Substitutions in a minibinder against a BlaI/MecI/CopY family regulator

The target was a BlaI/MecI/CopY family transcriptional regulator from Oscillospiraceae, possibly a single domain of the protein. Its site was mostly helical, with a hydrophobic patch bordered by charged side chains and a short loop.

Target sequence: MPFKQKRLGDAELEIMQIIWTTEEPVSASWIHERLLASRSWPLPSVMTSLTRLVEKGYVRCDKAGRSNLYSALISEAAYRQTEGSSFLSRVFGNSLPNFVASLYDAHALTQEDIDELRAYLDELEAKSRDD

Starting minibinder, 93 residues: SRYARRYRRIARRARRRLEARLSPEAARDAGELLERFVERMERPPDGRITYEEFPGGLGEALMLARRIPDPAEGREAFSLVGAALLLRYVASQ

In silico complex, binder last:
Amino acid sequence: MPFKQKRLGDAELEIMQIIWTTEEPVSASWIHERLLASRSWPLPSVMTSLTRLVEKGYVRCDKAGRSNLYSALISEAAYRQTEGSSFLSRVFGNSLPNFVASLYDAHALTQEDIDELRAYLDELEAKSRDD
Amino acid sequence: SRYARRYRRIARRARRRLEARLSPEAARDAGELLERFVERMERPPDGRITYEEFPGGLGEALMLARRIPDPAEGREAFSLVGAALLLRYVASQ
């Protein structure tokens, strides 16, 4: 069954990217220390975001002695798959032509790129007729 | 394989565009992402990109774009990487 979850805010995603660097359950302070390498976050803000991640089904919280330990329920690979699929669905209505048009408007396609797309489409059309 | 050579050419063309249009750091990160996709393609027996791999690749590009501090640069990085991914997906079918 494909994972369908609420979207992550930027703070939540940063925490997940740290959790995904390890397979071991980790404490909020372990995560907090790693966030301090890139920005100043109060530990309570990290803990609030972890609570939200548990509520969204991204993280499991287990009690280990006096500390809570957190581990990912959703892998990084699964998150990327869901994000890509959701982007295509929400933004372009699963319309590949609309996605191509947006890339063209953004000047992200060279003439060589367009020529290759055309050649491939011709190949697909020929295969379809031979079937 | 010839699929790997084709994908390397597409990736190199895209990397030149990244370097011309993005900051050095963003271009490096986006280019490394493209190279990882080339490496993954070389491991499967036939070198094809499955449907599941295309959305996953877009997801990786979205995560890259979100890490770029300037949102306009992030959107540009996504568009350039997205174009390369589309070409490889279509060409591998």

All structures and binding effects described here came from computation, and none was measured. The binder's first helix set arginines against the target's Glu112, Asp113 and Glu116. Its third helix lay along the target from Tyr79 to Leu88, and its fourth met hydrophobic target residues including Phe99, Leu103 and Leu117. Each mutant carried substitutions in the binder and was compared with the reference, the best design up to that point.

The first mutant had aspartate in place of Gly56, a third-helix residue that only grazed the target's Arg80 and Gln81. It was inferior by the score and had no reliable predicted binding pose. An acid might have been expected to pair with that arginine, and the contacts left the result unexplained.

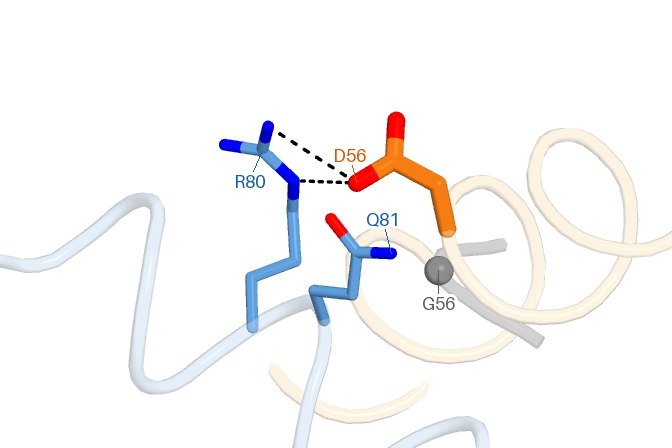
Aspartate in place of Gly56 near the target's Arg80 and Gln81, with the old residue gray, the new one orange and target residues blue. Only one of the repeated predictions is pictured each time, with dashes for its possible hydrogen bonds; only those that persist from model to model count as bonds in the text.

Alanine in place of Gly56 was next combined with methionine in place of Phe54, whose ring rested on the target's Leu88. By the score this pair was inferior, and its placement on the target was uncertain. Loss of the rigid ring may have mattered, but the two effects could not be separated.

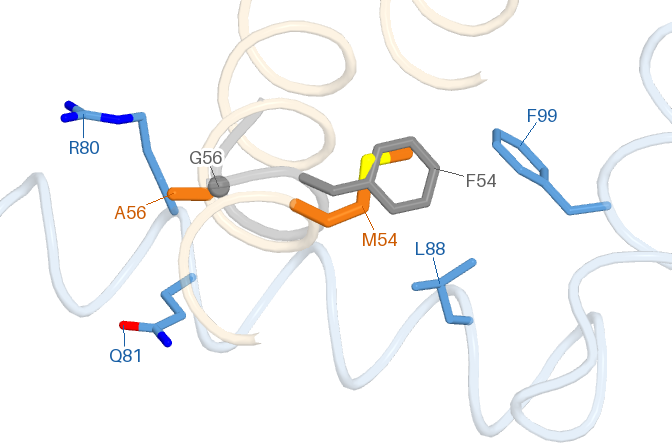
Methionine in place of Phe54 and alanine in place of Gly56, with target Arg80, Gln81, Leu88 and Phe99.

In the fourth helix, alanine was put in place of Gly82, which lightly brushed the target's Phe99 and Leu103. The mutant was superior by the score and became the reference. Alanine touched the same residues just as lightly, so new packing did not explain the gain. Its greater preference for helical structure may have steadied this segment.

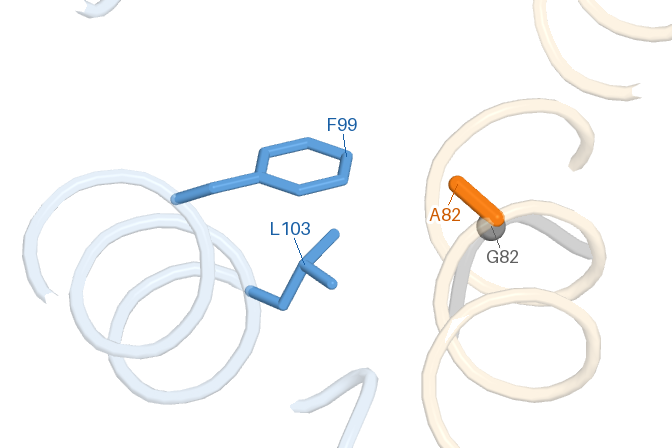
Alanine in place of Gly82, beside target Phe99 and Leu103.

One position along, leucine was tested in place of Ala83, which sat against Ala108 and Leu109 in the target's loop. This mutant was far inferior by the score, and no dependable pose emerged. The space against the loop probably accommodated a methyl group but not a large branched side chain.

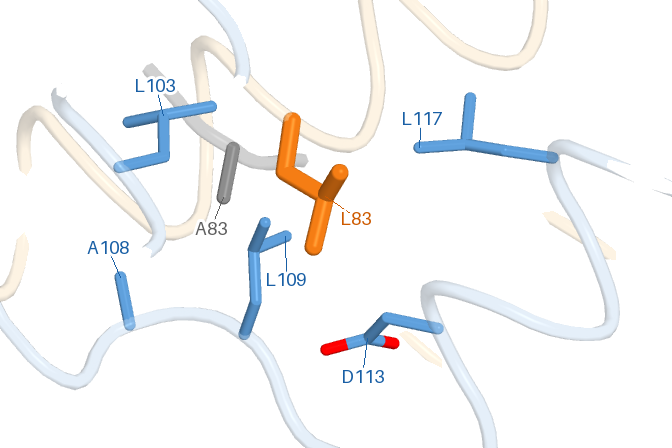
Leucine in place of Ala83, with target Leu103, Ala108, Leu109, Asp113 and Leu117.

Histidine in place of Gly56 was paired with serine in place of Glu60. The glycine had little contact with the target, whereas the glutamate lay against the target's Arg80 and formed a salt bridge with it. The pair proved superior by the score, and both substitutions were carried forward. His56 packed against target Ala77 and Arg80, Ser60 hydrogen-bonded to that arginine, and the binder's Arg17 gained a hydrogen bond to target Thr110. The salt bridge was evidently dispensable in this combination, although neither substitution could be credited alone.

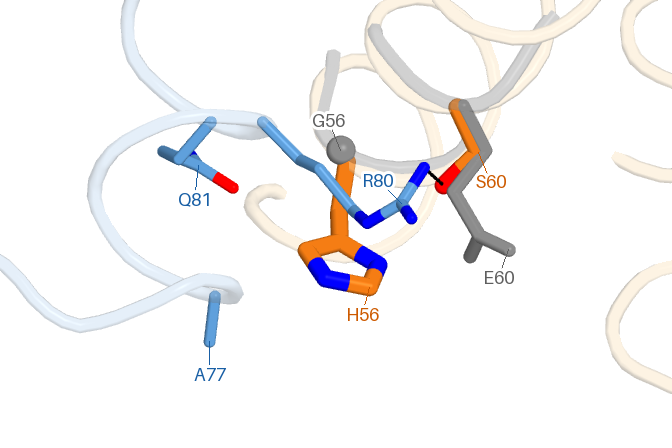
Histidine in place of Gly56 and serine in place of Glu60, with target Ala77, Arg80 and Gln81.

Another mutant had serine in place of Ala83, the residue tucked against target Ala108 and Leu109. The score rated it inferior. Serine kept both contacts and added a hydrogen bond to the backbone of target Ala108, which may not have repaid the cost of burying a hydroxyl. Together with the leucine result, this suggested a need for a side chain both small and nonpolar.

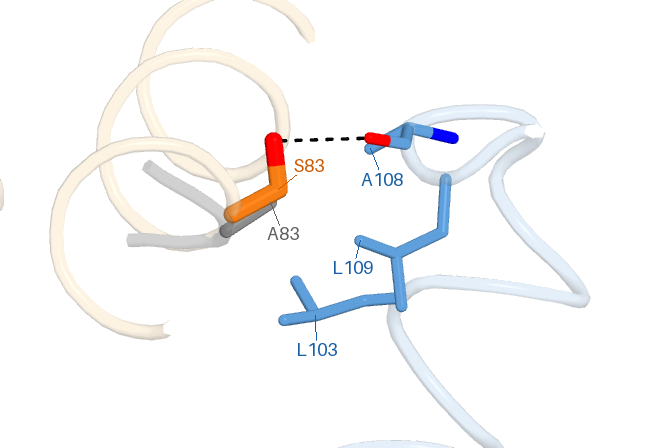
Serine in place of Ala83, with target Leu103, Ala108 and Leu109.

On the first helix, isoleucine was introduced in place of Arg13, which formed salt bridges with the target's Asp113 and Glu116. The result was far inferior by the score, with no trustworthy pose. A short hydrocarbon side chain could not pair with either acid, which probably accounted for the loss.

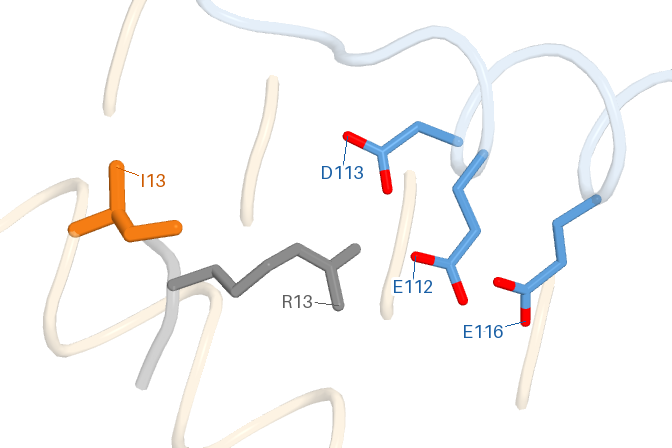
Isoleucine in place of Arg13, with target Glu112, Asp113 and Glu116.

Tyrosine was tried in place of Glu52, a third-helix residue lying against the target's Gln81. By the score the mutant was far inferior, and it could not be positioned with confidence. The ring may have been too bulky, but the single modest contact of the glutamate did not explain so large an effect.

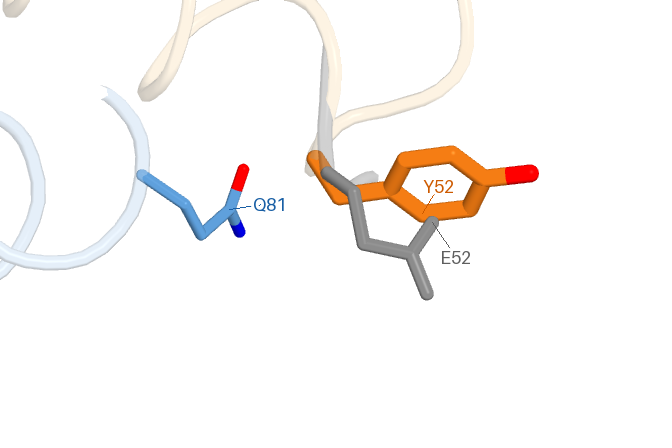
Tyrosine in place of Glu52 near target Gln81, with the mutant laid onto the reference's pose.

Lysine was placed in the position of Arg9, the first-helix residue that formed a salt bridge with the target's Glu116. The mutant was comparable by the score, and arginine was retained. Lysine made the same salt bridge, suggesting that either long, positively charged side chain could serve here.

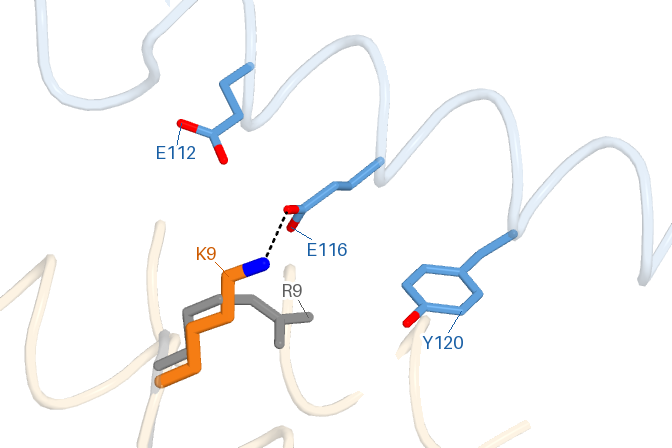
Lysine in place of Arg9, with target Glu112, Glu116 and Tyr120.

Leucine was then tested in place of Pro55, which lay in the third helix against the target's Gly84 and Ser85. It was far superior by the score and entered the reference. The leucine packed against target Gln81 and Ser85. Its longer side chain may have fitted this surface better, and replacing proline also restored a backbone amide hydrogen, which may have favored a more regular helix.

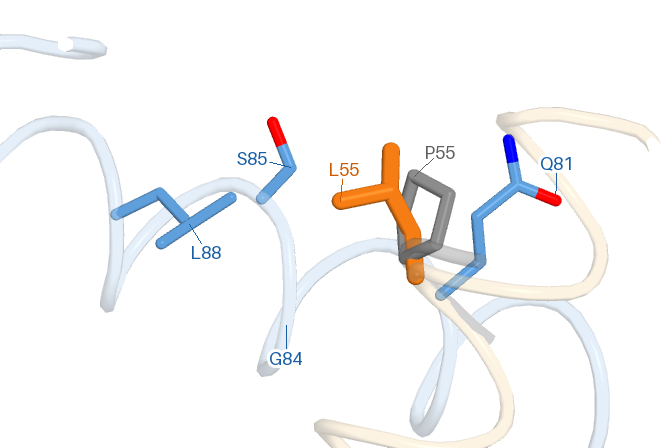
Leucine in place of Pro55, with target Gln81, Gly84, Ser85 and Leu88.

A double mutant had arginine in place of Tyr3 and alanine in place of Gly59. The tyrosine, in the first helix, just reached the target's Lys127, and the glycine, in the third, skimmed target Arg80, Glu83 and Gly84. The combination was far inferior by the score and gave no reliable pose. Arginine may have repelled the lysine, or alanine may have crowded a close approach between helices; neither was tested alone.

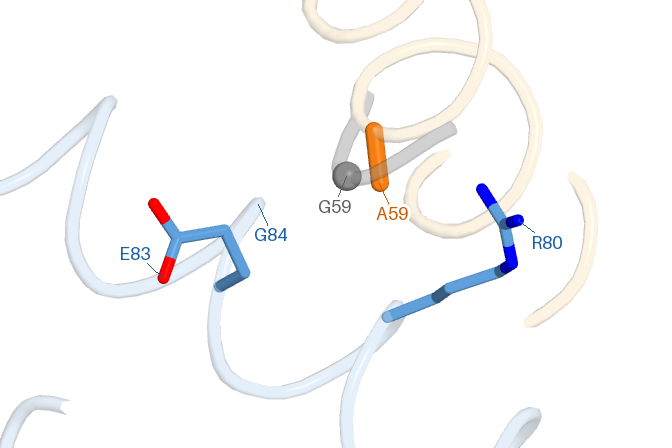
Alanine in place of Gly59, with target Arg80, Glu83 and Gly84.

Phenylalanine was put in place of Arg66. This third-helix arginine hydrogen-bonded to the backbone of target Leu8, formed a salt bridge with target Asp10 and rested on target Leu13. The mutant was inferior by the score. The ring made no consistent target contact, and a new salt bridge from the binder's Arg13 to target Glu112 did not compensate. The position appeared to need arginine's reach and polar tip.

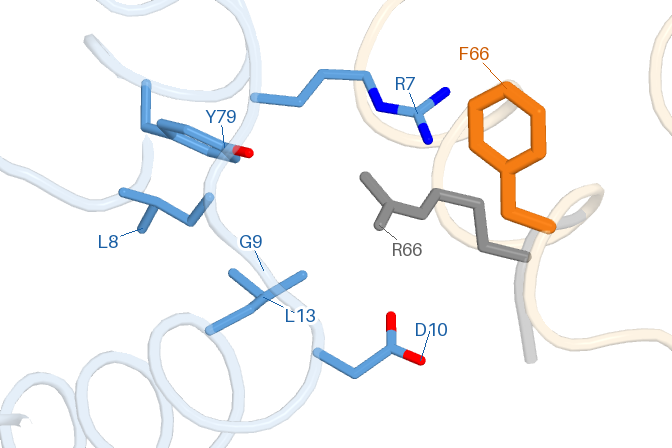
Phenylalanine in place of Arg66, with target Arg7, Leu8, Asp10 and Leu13.

In the fourth helix, methionine in place of Leu87 accompanied leucine in place of Val90. Leu87 had contacted the target's Leu109, Asp113 and Leu117, and Val90 the target's Leu117, Tyr120 and Leu121. The score was essentially unchanged, and the reference stood. Methionine kept its predecessor's partners, Leu90 kept only target Leu117, and the binder's Arg13 gained a salt bridge to target Glu112. This surface seemed to tolerate some variation among nonpolar side chains.

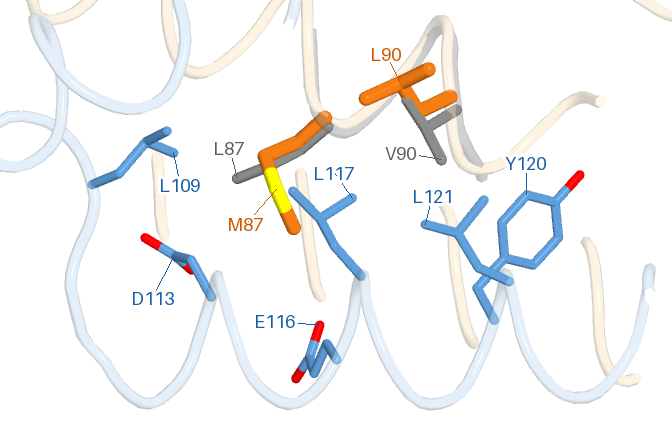
Methionine in place of Leu87 and leucine in place of Val90, with target Leu109, Asp113, Leu117, Tyr120 and Leu121.

Lysine was tried in place of Pro44, a loop residue with no consistent target contact. The mutant was about equal by the score and was not adopted. Lysine also stayed clear of the target, which probably explained the neutral result, although a backbone hydrogen bond appeared between the binder's Gln93 and target Lys127.

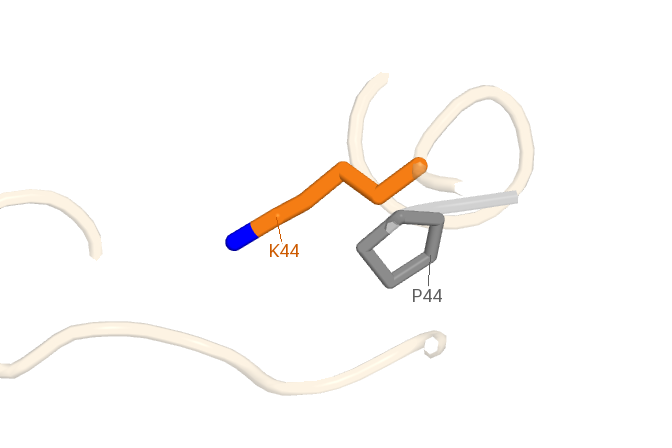
Lysine in place of Pro44, with no target residue close enough to be drawn.

Tyrosine was introduced in place of Arg13, the partner of the target's Asp113 and Glu116. By the score it was inferior. The ring lay against target Asp113, but both salt bridges were gone. The binder's Arg17 gained a hydrogen bond to the backbone of target Ala108, while its Arg66 lost contact with target Leu13. Both uncharged replacements at position 13 had thus fallen short, pointing to a need for positive charge.

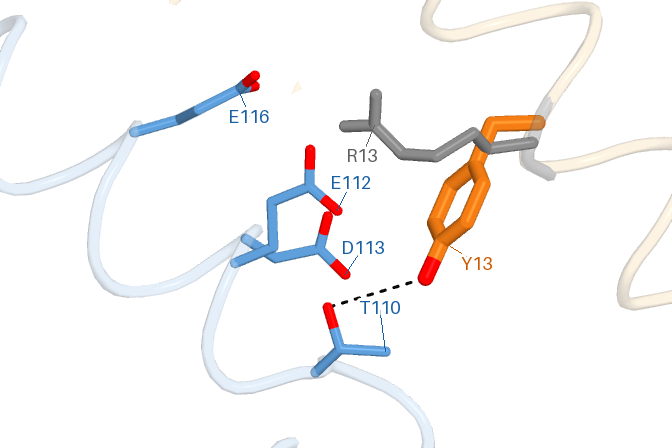
Tyrosine in place of Arg13, with target Thr110, Glu112, Asp113 and Glu116.

Aspartate in place of Met63 was combined with methionine in place of Ala82. Met63 extended from the third helix to the target's Leu13, Gln17, Tyr79 and Arg80, while Ala82 grazed target Phe99 and Leu103. This mutant was far inferior by the score. Asp63 formed a salt bridge with target Arg80 but gave up the other partners, and Met82 packed against target Phe99. The binder also lost its links from Leu58 to target Phe99 and from Arg2 to target Glu123, along with the Ser60 hydrogen bond. Lost packing at 63 and crowding at 82 were both plausible causes.

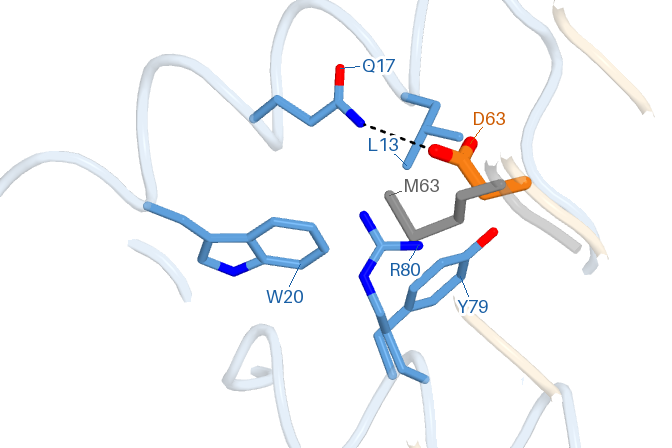
Aspartate in place of Met63, with target Leu13, Gln17, Trp20, Tyr79 and Arg80.

Phenylalanine in place of Leu62 was paired with valine in place of Phe78. The third-helix leucine had contacted the target's Glu83 and Phe87, and the fourth-helix ring the target's Phe87 and Phe99. The score placed the pair as far inferior. Phe62 kept only target Phe87, Val78 made no lasting target contact, and the binder's Leu58 lost target Phe99. Although the binder's Ala82 and Leu86 now packed against Phe99, the combined change probably disrupted the fit around both target rings.

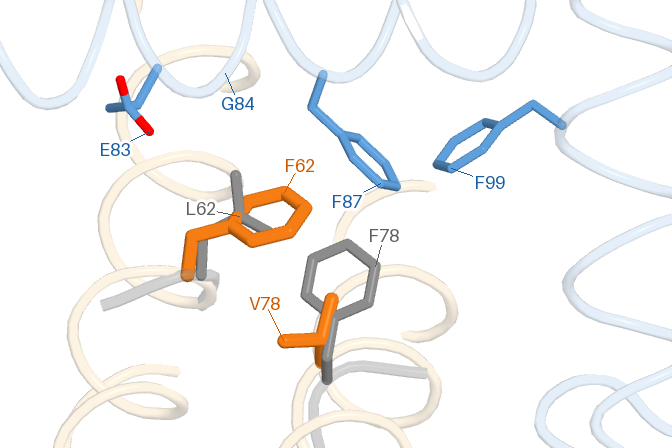
Phenylalanine in place of Leu62 and valine in place of Phe78, with target Glu83, Gly84, Phe87 and Phe99.

Aspartate in place of Glu52, which lay against the target's Gln81, came with phenylalanine in place of Leu80, a fourth-helix residue touching target Ala108. The mutant was inferior by the score. Asp52 added a hydrogen bond to target Gln81, and Phe80 added contact with target His107. However, the binder's Arg2 and Arg6 lost their salt bridges to target Glu123, and Arg6 left target Tyr120. The local gains may have come with a shift of the binder, which could not be assigned to either substitution.

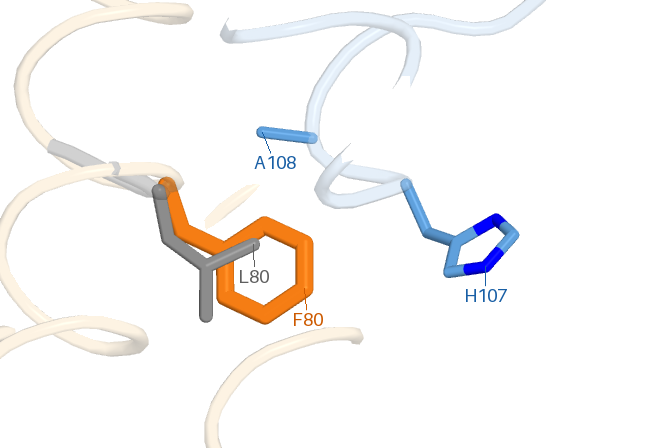
Phenylalanine in place of Leu80, with target His107 and Ala108.

Leucine was tested alone in place of Ala82, which lightly touched the target's Phe99 and Leu103. It was far inferior by the score. Leucine packed against both, but the binder's Leu58 and Phe78 lost target Phe99, and its Arg66 lost target Leu13. The larger side chain probably wedged the surfaces apart, consistent with the loss of the Leu58 contact in the mutant carrying Met82.

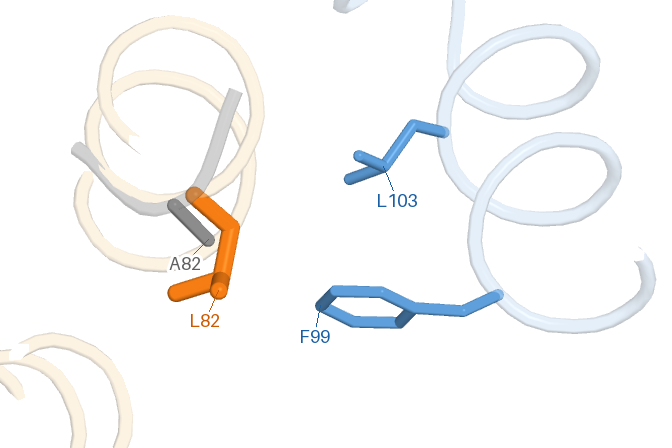
Leucine in place of Ala82, with target Phe99 and Leu103.

The best design overall had leucine in place of Pro55, histidine in place of Gly56, serine in place of Glu60 and alanine in place of Gly82. It was far superior to the starting design by the score, and its interface was predicted with confidence.

Final sequence: SRYARRYRRIARRARRRLEARLSPEAARDAGELLERFVERMERPPDGRITYEEFLHGLGSALMLARRIPDPAEGREAFSLVAAALLLRYVASQ

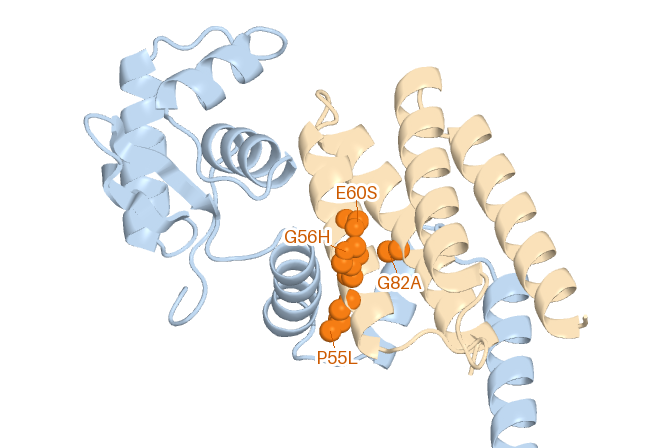
The final complex, with the target pale blue, the binder pale orange and side chains that differ from the start as orange spheres.

The predictions favored a binder that covered the target's hydrophobic patch without crowding it. In the best design, the binder's Leu58, Leu62 and Phe78 together covered target Phe87, Leu88 and Phe99, Met63 reached target Leu13 and Tyr79, and Leu87 and Val90 met target Leu117. Alanine was preferred at binder positions 82 and 83. Along the third helix, the predictions favored leucine over proline at 55, and histidine at 56 together with serine at 60 against target Arg80.

Around this core, the predictions favored positive charge facing the target's acids: arginine at binder position 13 for Asp113 and Glu116, arginine at 66 for Asp10, and arginine or lysine at 9 for Glu116. They disfavored uncharged replacements at 13 and 66, bulk at 82 and 83, a hydroxyl at 83, tyrosine at 52 and aspartate at 56. An added local contact was generally not worth the loss of established packing or salt bridges elsewhere.